Reading a nanobody interface with bacterial histidinol-phosphatase

Target, histidinol-phosphatase: MELDLSADGHVHTYLCGHATGTMEDYVIAAIDKGLQRITFLEHLEAGIDYAPRTWLCDDDFDFYFSEGDRLRSRYGDRLQIGLGVEVGYNPECPEVIIERLASRSWDRIGLSYHFHRLPDTRRHLNLLSRKRDNLEIMERYGCEELLSHYFDALIEAVATIPADVLCHLDAGLRHLPGRRFSGAHRQQIEVLLAAVRRSGMALEVNTSGFDLQGTPFPPTDILKRANELGIALIPGSDAHQPSDVGRYFDRLPELLSATRQPLPPSEKQH

Starting nanobody: QVQLVETGGGLVQPGGSLRLSCTASGFTFDEYIMTWYRQAPGKQRELVAVIFQDGITTNYTDSVRGRFTISRDNTKNMVYLQMNSLKPEDTAVYYCNVHLYDSWGQGTQVTVSS

Co-folded model of the target and the binder:
Amino acid sequence: MELDLSADGHVHTYLCGHATGTMEDYVIAAIDKGLQRITFLEHLEAGIDYAPRTWLCDDDFDFYFSEGDRLRSRYGDRLQIGLGVEVGYNPECPEVIIERLASRSWDRIGLSYHFHRLPDTRRHLNLLSRKRDNLEIMERYGCEELLSHYFDALIEAVATIPADVLCHLDAGLRHLPGRRFSGAHRQQIEVLLAAVRRSGMALEVNTSGFDLQGTPFPPTDILKRANELGIALIPGSDAHQPSDVGRYFDRLPELLSATRQPLPPSEKQH
Amino acid sequence: QVQLVETGGGLVQPGGSLRLSCTASGFTFDEYIMTWYRQAPGKQRELVAVIFQDGITTNYTDSVRGRFTISRDNTKNMVYLQMNSLKPEDTAVYYCNVHLYDSWGQGTQVTVSS
Repeated sequence: MELDLSADGHVHTYLCGHATGTMEDYVIAAIDKGLQRITFLEHLEAGIDYAPRTWLCDDDFDFYFSEGDRLRSRYGDRLQIGLGVEVGYNPECPEVIIERLASRSWDRIGLSYHFHRLPDTRRHLNLLSRKRDNLEIMERYGCEELLSHYFDALIEAVATIPADVLCHLDAGLRHLPGRRFSGAHRQQIEVLLAAVRRSGMALEVNTSGFDLQGTPFPPTDILKRANELGIALIPGSDAHQPSDVGRYFDRLPELLSATRQPLPPSEKQH
Repeated sequence: QVQLVETGGGLVQPGGSLRLSCTASGFTFDEYIMTWYRQAPGKQRELVAVIFQDGITTNYTDSVRGRFTISRDNTKNMVYLQMNSLKPEDTAVYYCNVHLYDSWGQGTQVTVSS
């Protein structure tokens, strides 16, 4: 299992409204950590009714690319800087998403499902939120039901959106206490991995999971299965502050090399 | 009710200076990142300058870096943009806003005549 630990493939900035630090702060942090590459994946969402906004619009992306070009000029001899996007799938407007992605030249397109439209309203629920109001809605609609929708949406997204990497595969409802995957969810994950393989996407090893569950998103059993299917793995910190760049990358070699080999059955006397 | 009132625009010659002011009300000002945007005739609005809650951390679009200085006064709920070495391409309506907020004031016109 090969993993390029010199590259952090997923960081955010203050531009998205729920991270801190300028793009330059992240570049400096990456250099100080000894990384060779950082890829920004800032948020793009379409057709979402949710407040406050936590994604970039066109003018924000104009600023993002302008600043990225300046940073490449200033730091490019010390760090390779990628200007990418983390797009949230919305099954109600996939064509708008595809058009927006086609309107710019991205170094990487990461794919996620963040916002789920609630029944009987036009409002969306942020499935990855830790906010009390969102958690109460998750409890009311039910963890098993929402996770089923989450994985179904990702399976559709992988078949629909021309992305390079599937981000934090199992992060849906990550902050809901008692979150568990059922046997049906496990089957959906298997279908999703097969779809990722068919699409040629990579799968992210998202190290933010160490703070929440002691393992990446997704955890080791799913990463082992992805590797068996021939899916390429890419590390990402999902840093929302500069100090988080490259977090826990030093833990990945041991975690991913740990494969149990059962002892062969002992031979009875021949 | 959120209100954002921009003042200080005007007509200046190339190389001149202007200081824009923004009075903000209807929200807890010191909890938010504040911005200046501008929109020239026939162009999309662009983000020009950003200032964090601490009043120290700032960021600028490249075309104004070194010429414009954003500042804030959290005791008066004011944001400022000091614009020096003005150029004709700086001609625009200037808006202040809370970062990521989708409601705008009237703006203030800056015209730099060649």

The target site combines helix residues Y14, L15, D25, D59, D60, D62, F63, E67 and R70 with loop residues G17, T20, G21, T22, P52 and R53. Numbering runs sequentially along each chain, with no antibody scheme. All structures and effects here come from computation, not from experiment.

At the start, binder I33, V50, F52 and H99 surround target Y14, and binder L47, N59 and T61 lie against target F63. Binder R45 and R65 form salt bridges with target D59 and E67, respectively. Each candidate makes its substitutions in the best design so far and is compared with it.

With T to I at position 57 in CDR2 and L to A at position 100 in CDR3, is the nanobody a weaker or stronger partner for the target?

Prediction: Much weaker, it appears. Binder T57 only grazes target T22, while L100 rests against target R53. The candidate cannot be placed reliably on the target, so its contacts are unknown and neither substitution can be singled out. The starting design stays.

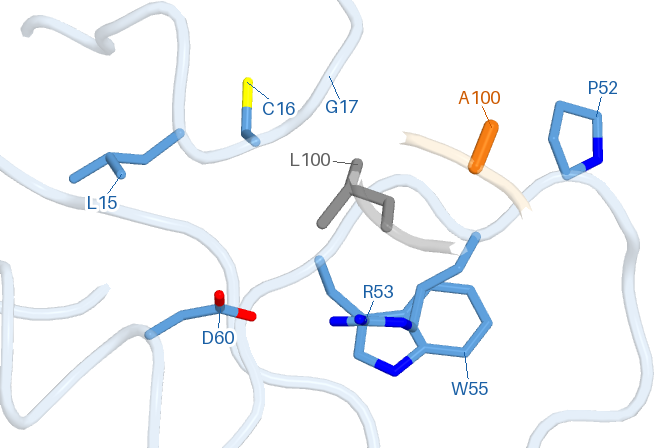
L to A at position 100, overlaid on the earlier pose near target G17, P52 and R53, with the old side chain gray, the new one orange and target residues blue. In every panel, a dashed line is a polar contact in that particular model; the text follows the consensus of the predictions, so the two can differ.

What does F to L at position 52 in CDR2 do to the interaction?

Prediction: It loosens it greatly. Binder F52 lies against target Y14 and T22, and with leucine no dependable pose emerges. In this setting, the broad aromatic ring may supply contact that the nanobody cannot spare. The substitution is dropped.

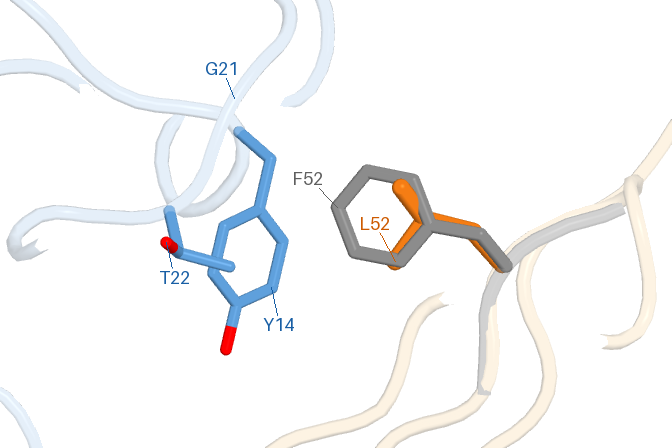
F to L at position 52, overlaid on the earlier pose beside target Y14, G21 and T22.

Is N to D at position 59 in CDR2 worth synthesizing if the goal is tighter binding?

Prediction: Yes, likely worth it, as the computed gain is large. Binder N59 touches only target F63. Aspartate keeps that contact, adds contact with target Y14 and T22, and hydrogen bonds to Y14. A carboxylate is a good acceptor for a tyrosine hydroxyl, which plausibly outweighs the nearby negative charge of target E67. This becomes the best design so far.

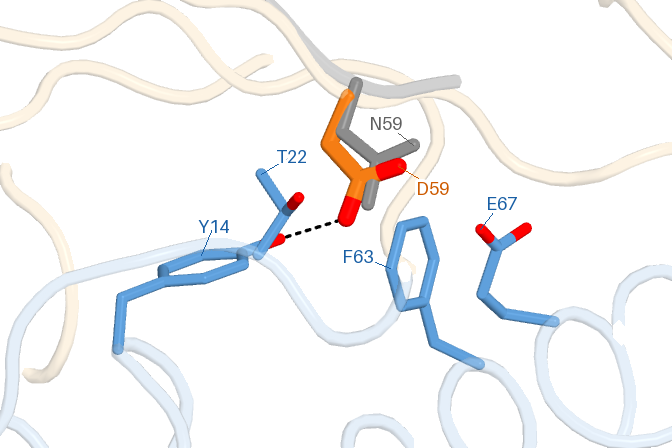
N to D at position 59, among target Y14, T22, F63 and E67.

Is F to G at position 52, with L to F at position 100, a gain or a loss for binding?

Prediction: Seemingly a heavy loss. Binder F52 now covers target Y14, G21 and T22, and L100 meets target G17 and R53. The candidate has no trustworthy pose. Stripping one side chain may leave a gap, and enlarging the other may crowd the target loops, but the effects cannot be separated. Neither is kept.

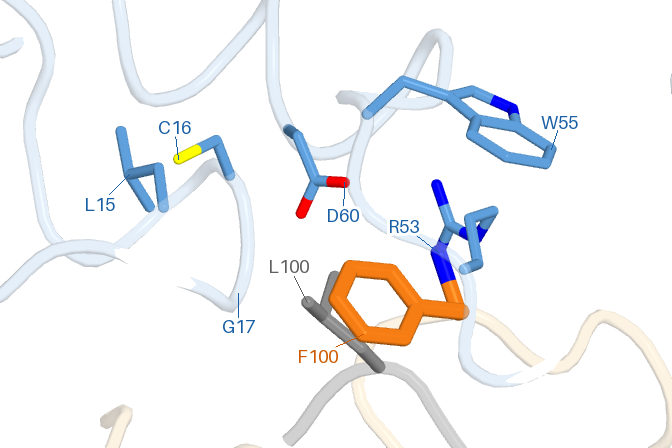
L to F at position 100, near target L15, G17, R53 and W55.

Does F to L at position 52, with L to G at position 100, make a weaker or stronger partner?

Prediction: Stronger, it appears. Binder L52 keeps only the contact with target Y14, and binder H99 loses its own contact with that ring. G100 trades side-chain packing for a hydrogen bond from its backbone to target R53, perhaps because glycine lets the loop approach closely. L52 fared badly earlier, but now has D59 and G100 beside it in the binder, so context evidently matters. Both substitutions carry forward.

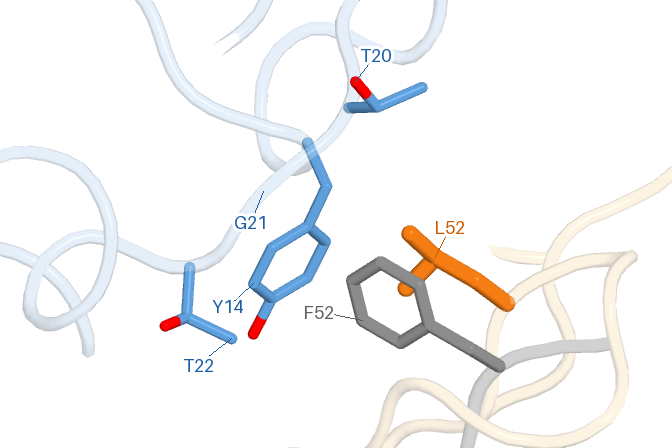
F to L at position 52, beside target Y14, T20, G21 and T22.

Say what I to L at position 33 in CDR1 does to the interaction.

Prediction: It loosens it. Both side chains touch target Y14. Elsewhere, binder L52 reaches target T20, binder Y101 reaches target P52, and the G100 hydrogen bond to target R53 becomes backbone to backbone. These contacts do not explain the loss, though isoleucine's branching may fit Y14 better. I33 stays.

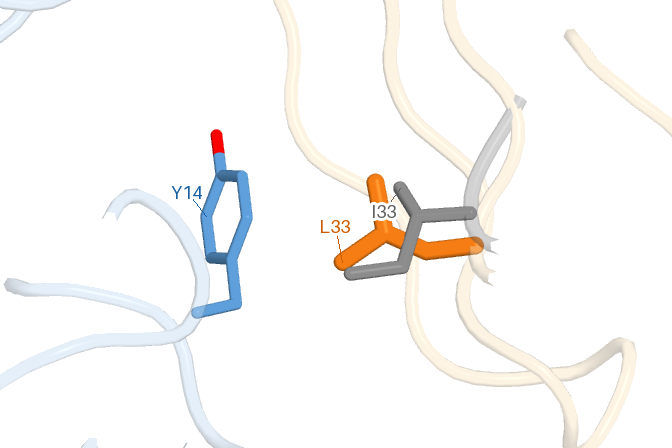
I to L at position 33, next to target Y14.

For tighter binding, is I to P at position 33, with D to E at position 59, worth making?

Prediction: No, it probably binds far worse. Proline loses the contact that binder I33 makes with target Y14. The longer E59 still hydrogen bonds to Y14 and touches target T22 and F63, but no longer nestles against the tyrosine. Reduced packing around Y14 is a plausible cause, and either substitution could contribute. Both are discarded.

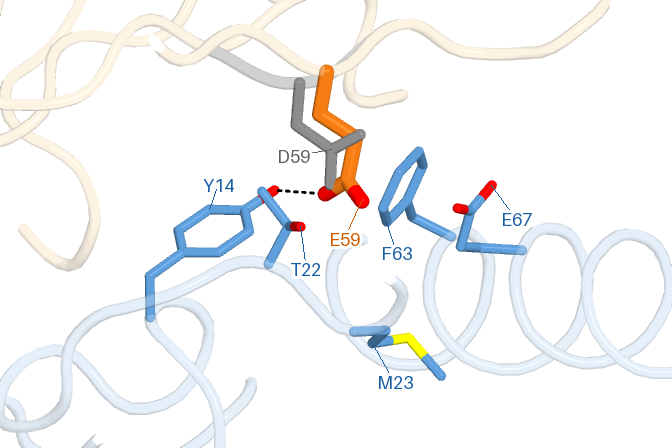
D to E at position 59, among target Y14, T22, F63 and E67.

Would you call T to D at position 58 in CDR2, with G to R at position 100, a gain or a loss?

Prediction: Seemingly a large loss. Binder T58 just brushes target T22, and the G100 backbone bonds to target R53. The candidate settles into no reliable pose. Arginine would bring bulk and positive charge toward R53, although the new aspartate could also be responsible. The best design so far is unchanged.

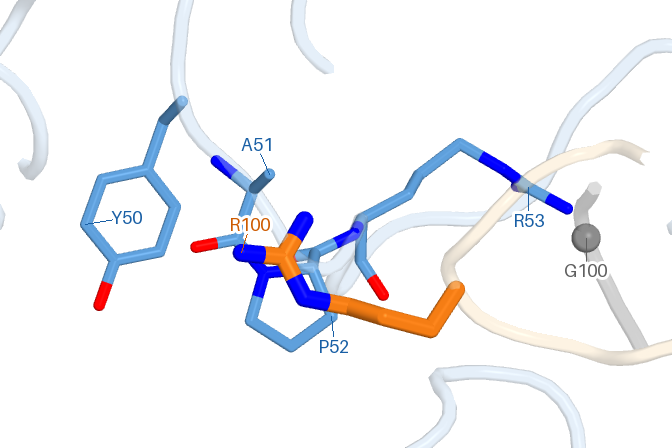
G to R at position 100, overlaid on the earlier pose near target Y50, A51, P52 and R53.

Does I to V at position 56 in CDR2 give a weaker or stronger partner?

Prediction: Apparently neither. The binder residue makes no lasting contact with the target in either form, so removing one carbon probably leaves the interface undisturbed. I56 stays for now.

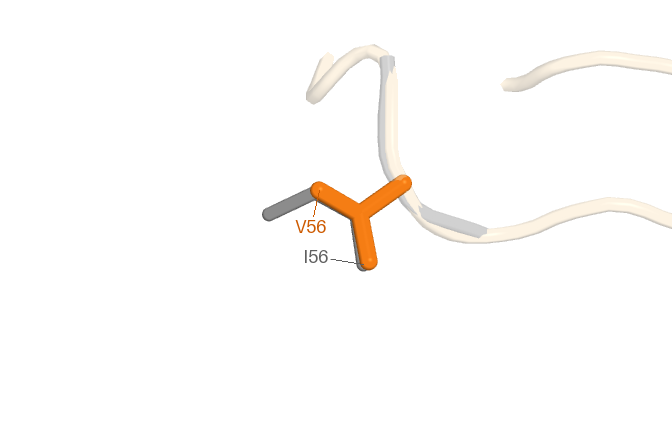
I to V at position 56, with no target residue close enough to draw.

What do L to M at position 52 and T to S at position 57 do to the interaction?

Prediction: Nothing notable; it holds. Methionine, another hydrophobic side chain, meets target Y14 as leucine does. Serine gives up only the faint contact of binder T57 with target T22. The pair seems tolerated but is not adopted.

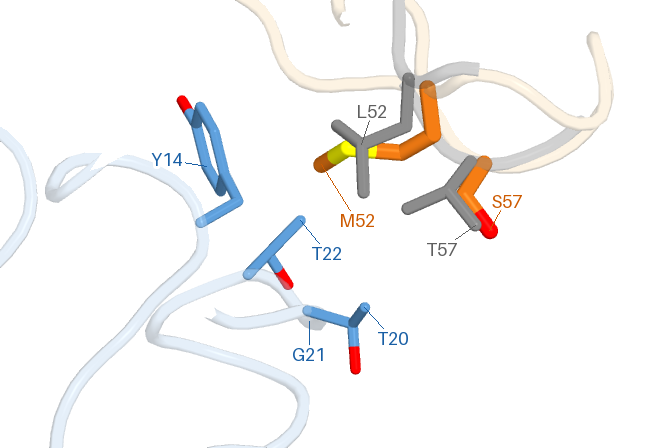
L to M at position 52 and T to S at position 57, near target Y14, T20, G21 and T22.

Is L to F at position 52, with D to S at position 59, worth synthesizing for tighter binding?

Prediction: No, it probably binds much worse. Binder F52 spreads across target Y14, T20, G21 and T22, binder H99 regains Y14, and binder D102 forms a salt bridge with target R53. However, S59 loses the hydrogen bond to Y14 and only skims target T22, F63 and E67. Given the earlier gain from aspartate alone, its removal is the likelier cause, though that is not isolated here. Neither substitution is kept.

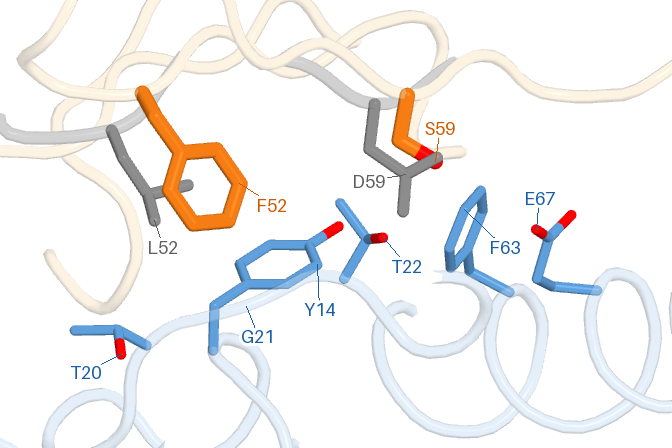
D to S at position 59 and L to F at position 52, with target Y14, T22, F63 and E67.

Is Y to N at position 32 in CDR1, with I to V at position 56, a gain or a loss for binding?

Prediction: Seemingly a gain. Neither binder position holds a steady target contact before or after. V56 alone made little difference, which points to N32, by itself or in combination. Binder Y101 gains contact with target P52, and G100 now bonds to the backbone of target R53. Those shifts also accompany the unfavorable L33, so the contacts leave this gain unexplained. Both substitutions carry forward.

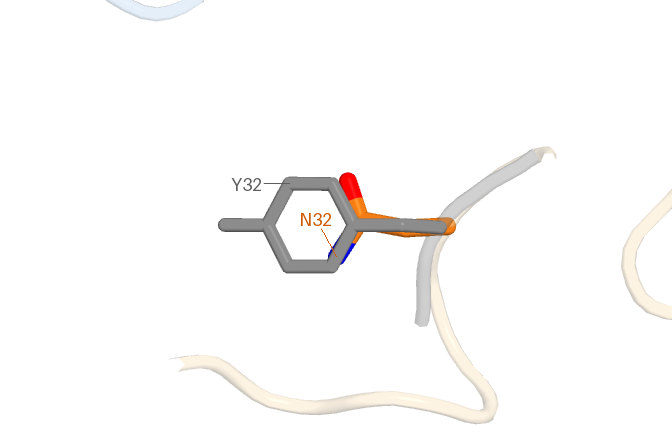
Y to N at position 32, with no target residue close enough to draw.

With L to N at position 52 and G to V at position 100, is the nanobody a weaker or stronger partner?

Prediction: Far weaker, it appears. Polar N52 loses leucine's contact with target Y14. V100 keeps the backbone hydrogen bond to target R53 and adds packing against target P52 and R53. Lost hydrophobic cover on Y14 may be responsible, as may strain from a branched residue replacing glycine. Both are dropped.

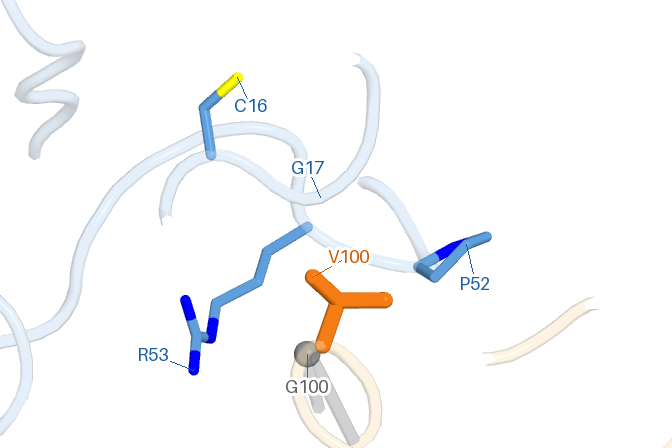
G to V at position 100, near target G17, P52 and R53.

Say what Y to I at position 101 in CDR3 does to the interaction.

Prediction: Nothing notable; it holds. Binder Y101 leans on target P52, whereas isoleucine makes no consistent contact. That suggests the contact contributes little. Y101 stays.

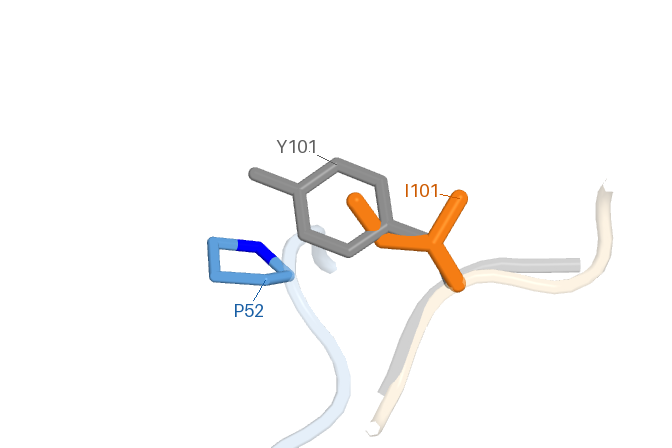
Y to I at position 101, beside target P52.

The best design overall carries N32, L52, V56, D59 and G100. It is predicted to bind far better than the start, with a confidently modelled interface.

Final nanobody: QVQLVETGGGLVQPGGSLRLSCTASGFTFDENIMTWYRQAPGKQRELVAVILQDGVTTDYTDSVRGRFTISRDNTKNMVYLQMNSLKPEDTAVYYCNVHGYDSWGQGTQVTVSS

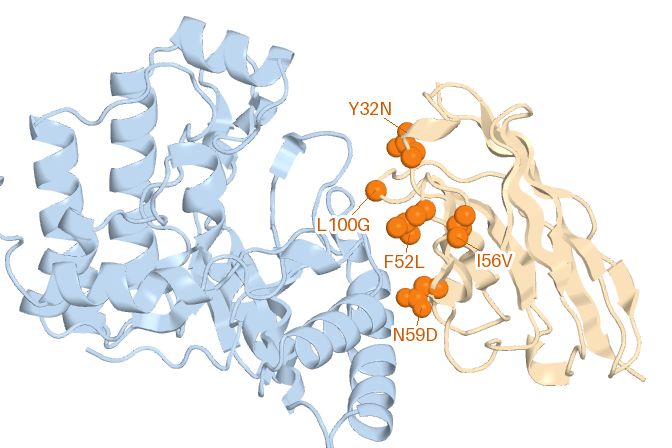
The final complex, with the target pale blue, the binder pale orange and side chains that differ from the start as orange spheres.

The predictions favor a binder built around target Y14. The clearest preference is for aspartate at binder position 59, which hydrogen bonds to Y14 while touching target T22 and F63. Hydrophobic binder residues complete the surroundings of Y14: isoleucine in preference to leucine at 33, valine at 50, and leucine or methionine at 52 when D59 and G100 are present. In CDR3, the predictions favor glycine at 100, bonding backbone to backbone with target R53. Asparagine at 32 seems helpful for unclear reasons, and positions 56 and 101 tolerate the substitutions tried.

Other modelled contacts remain untested: binder L47 and T61 against target F63, binder Y37 against target D59, binder H99 bonded to the backbone of target L15, and binder R65 paired with target E67.

The predictions discourage proline at binder position 33, glycine or asparagine at 52, serine or glutamate at 59, and alanine, phenylalanine, arginine or valine at 100, although each appears only alongside another substitution. Extra contacts at the edge of the site do not seem to make up for losing hold of target Y14.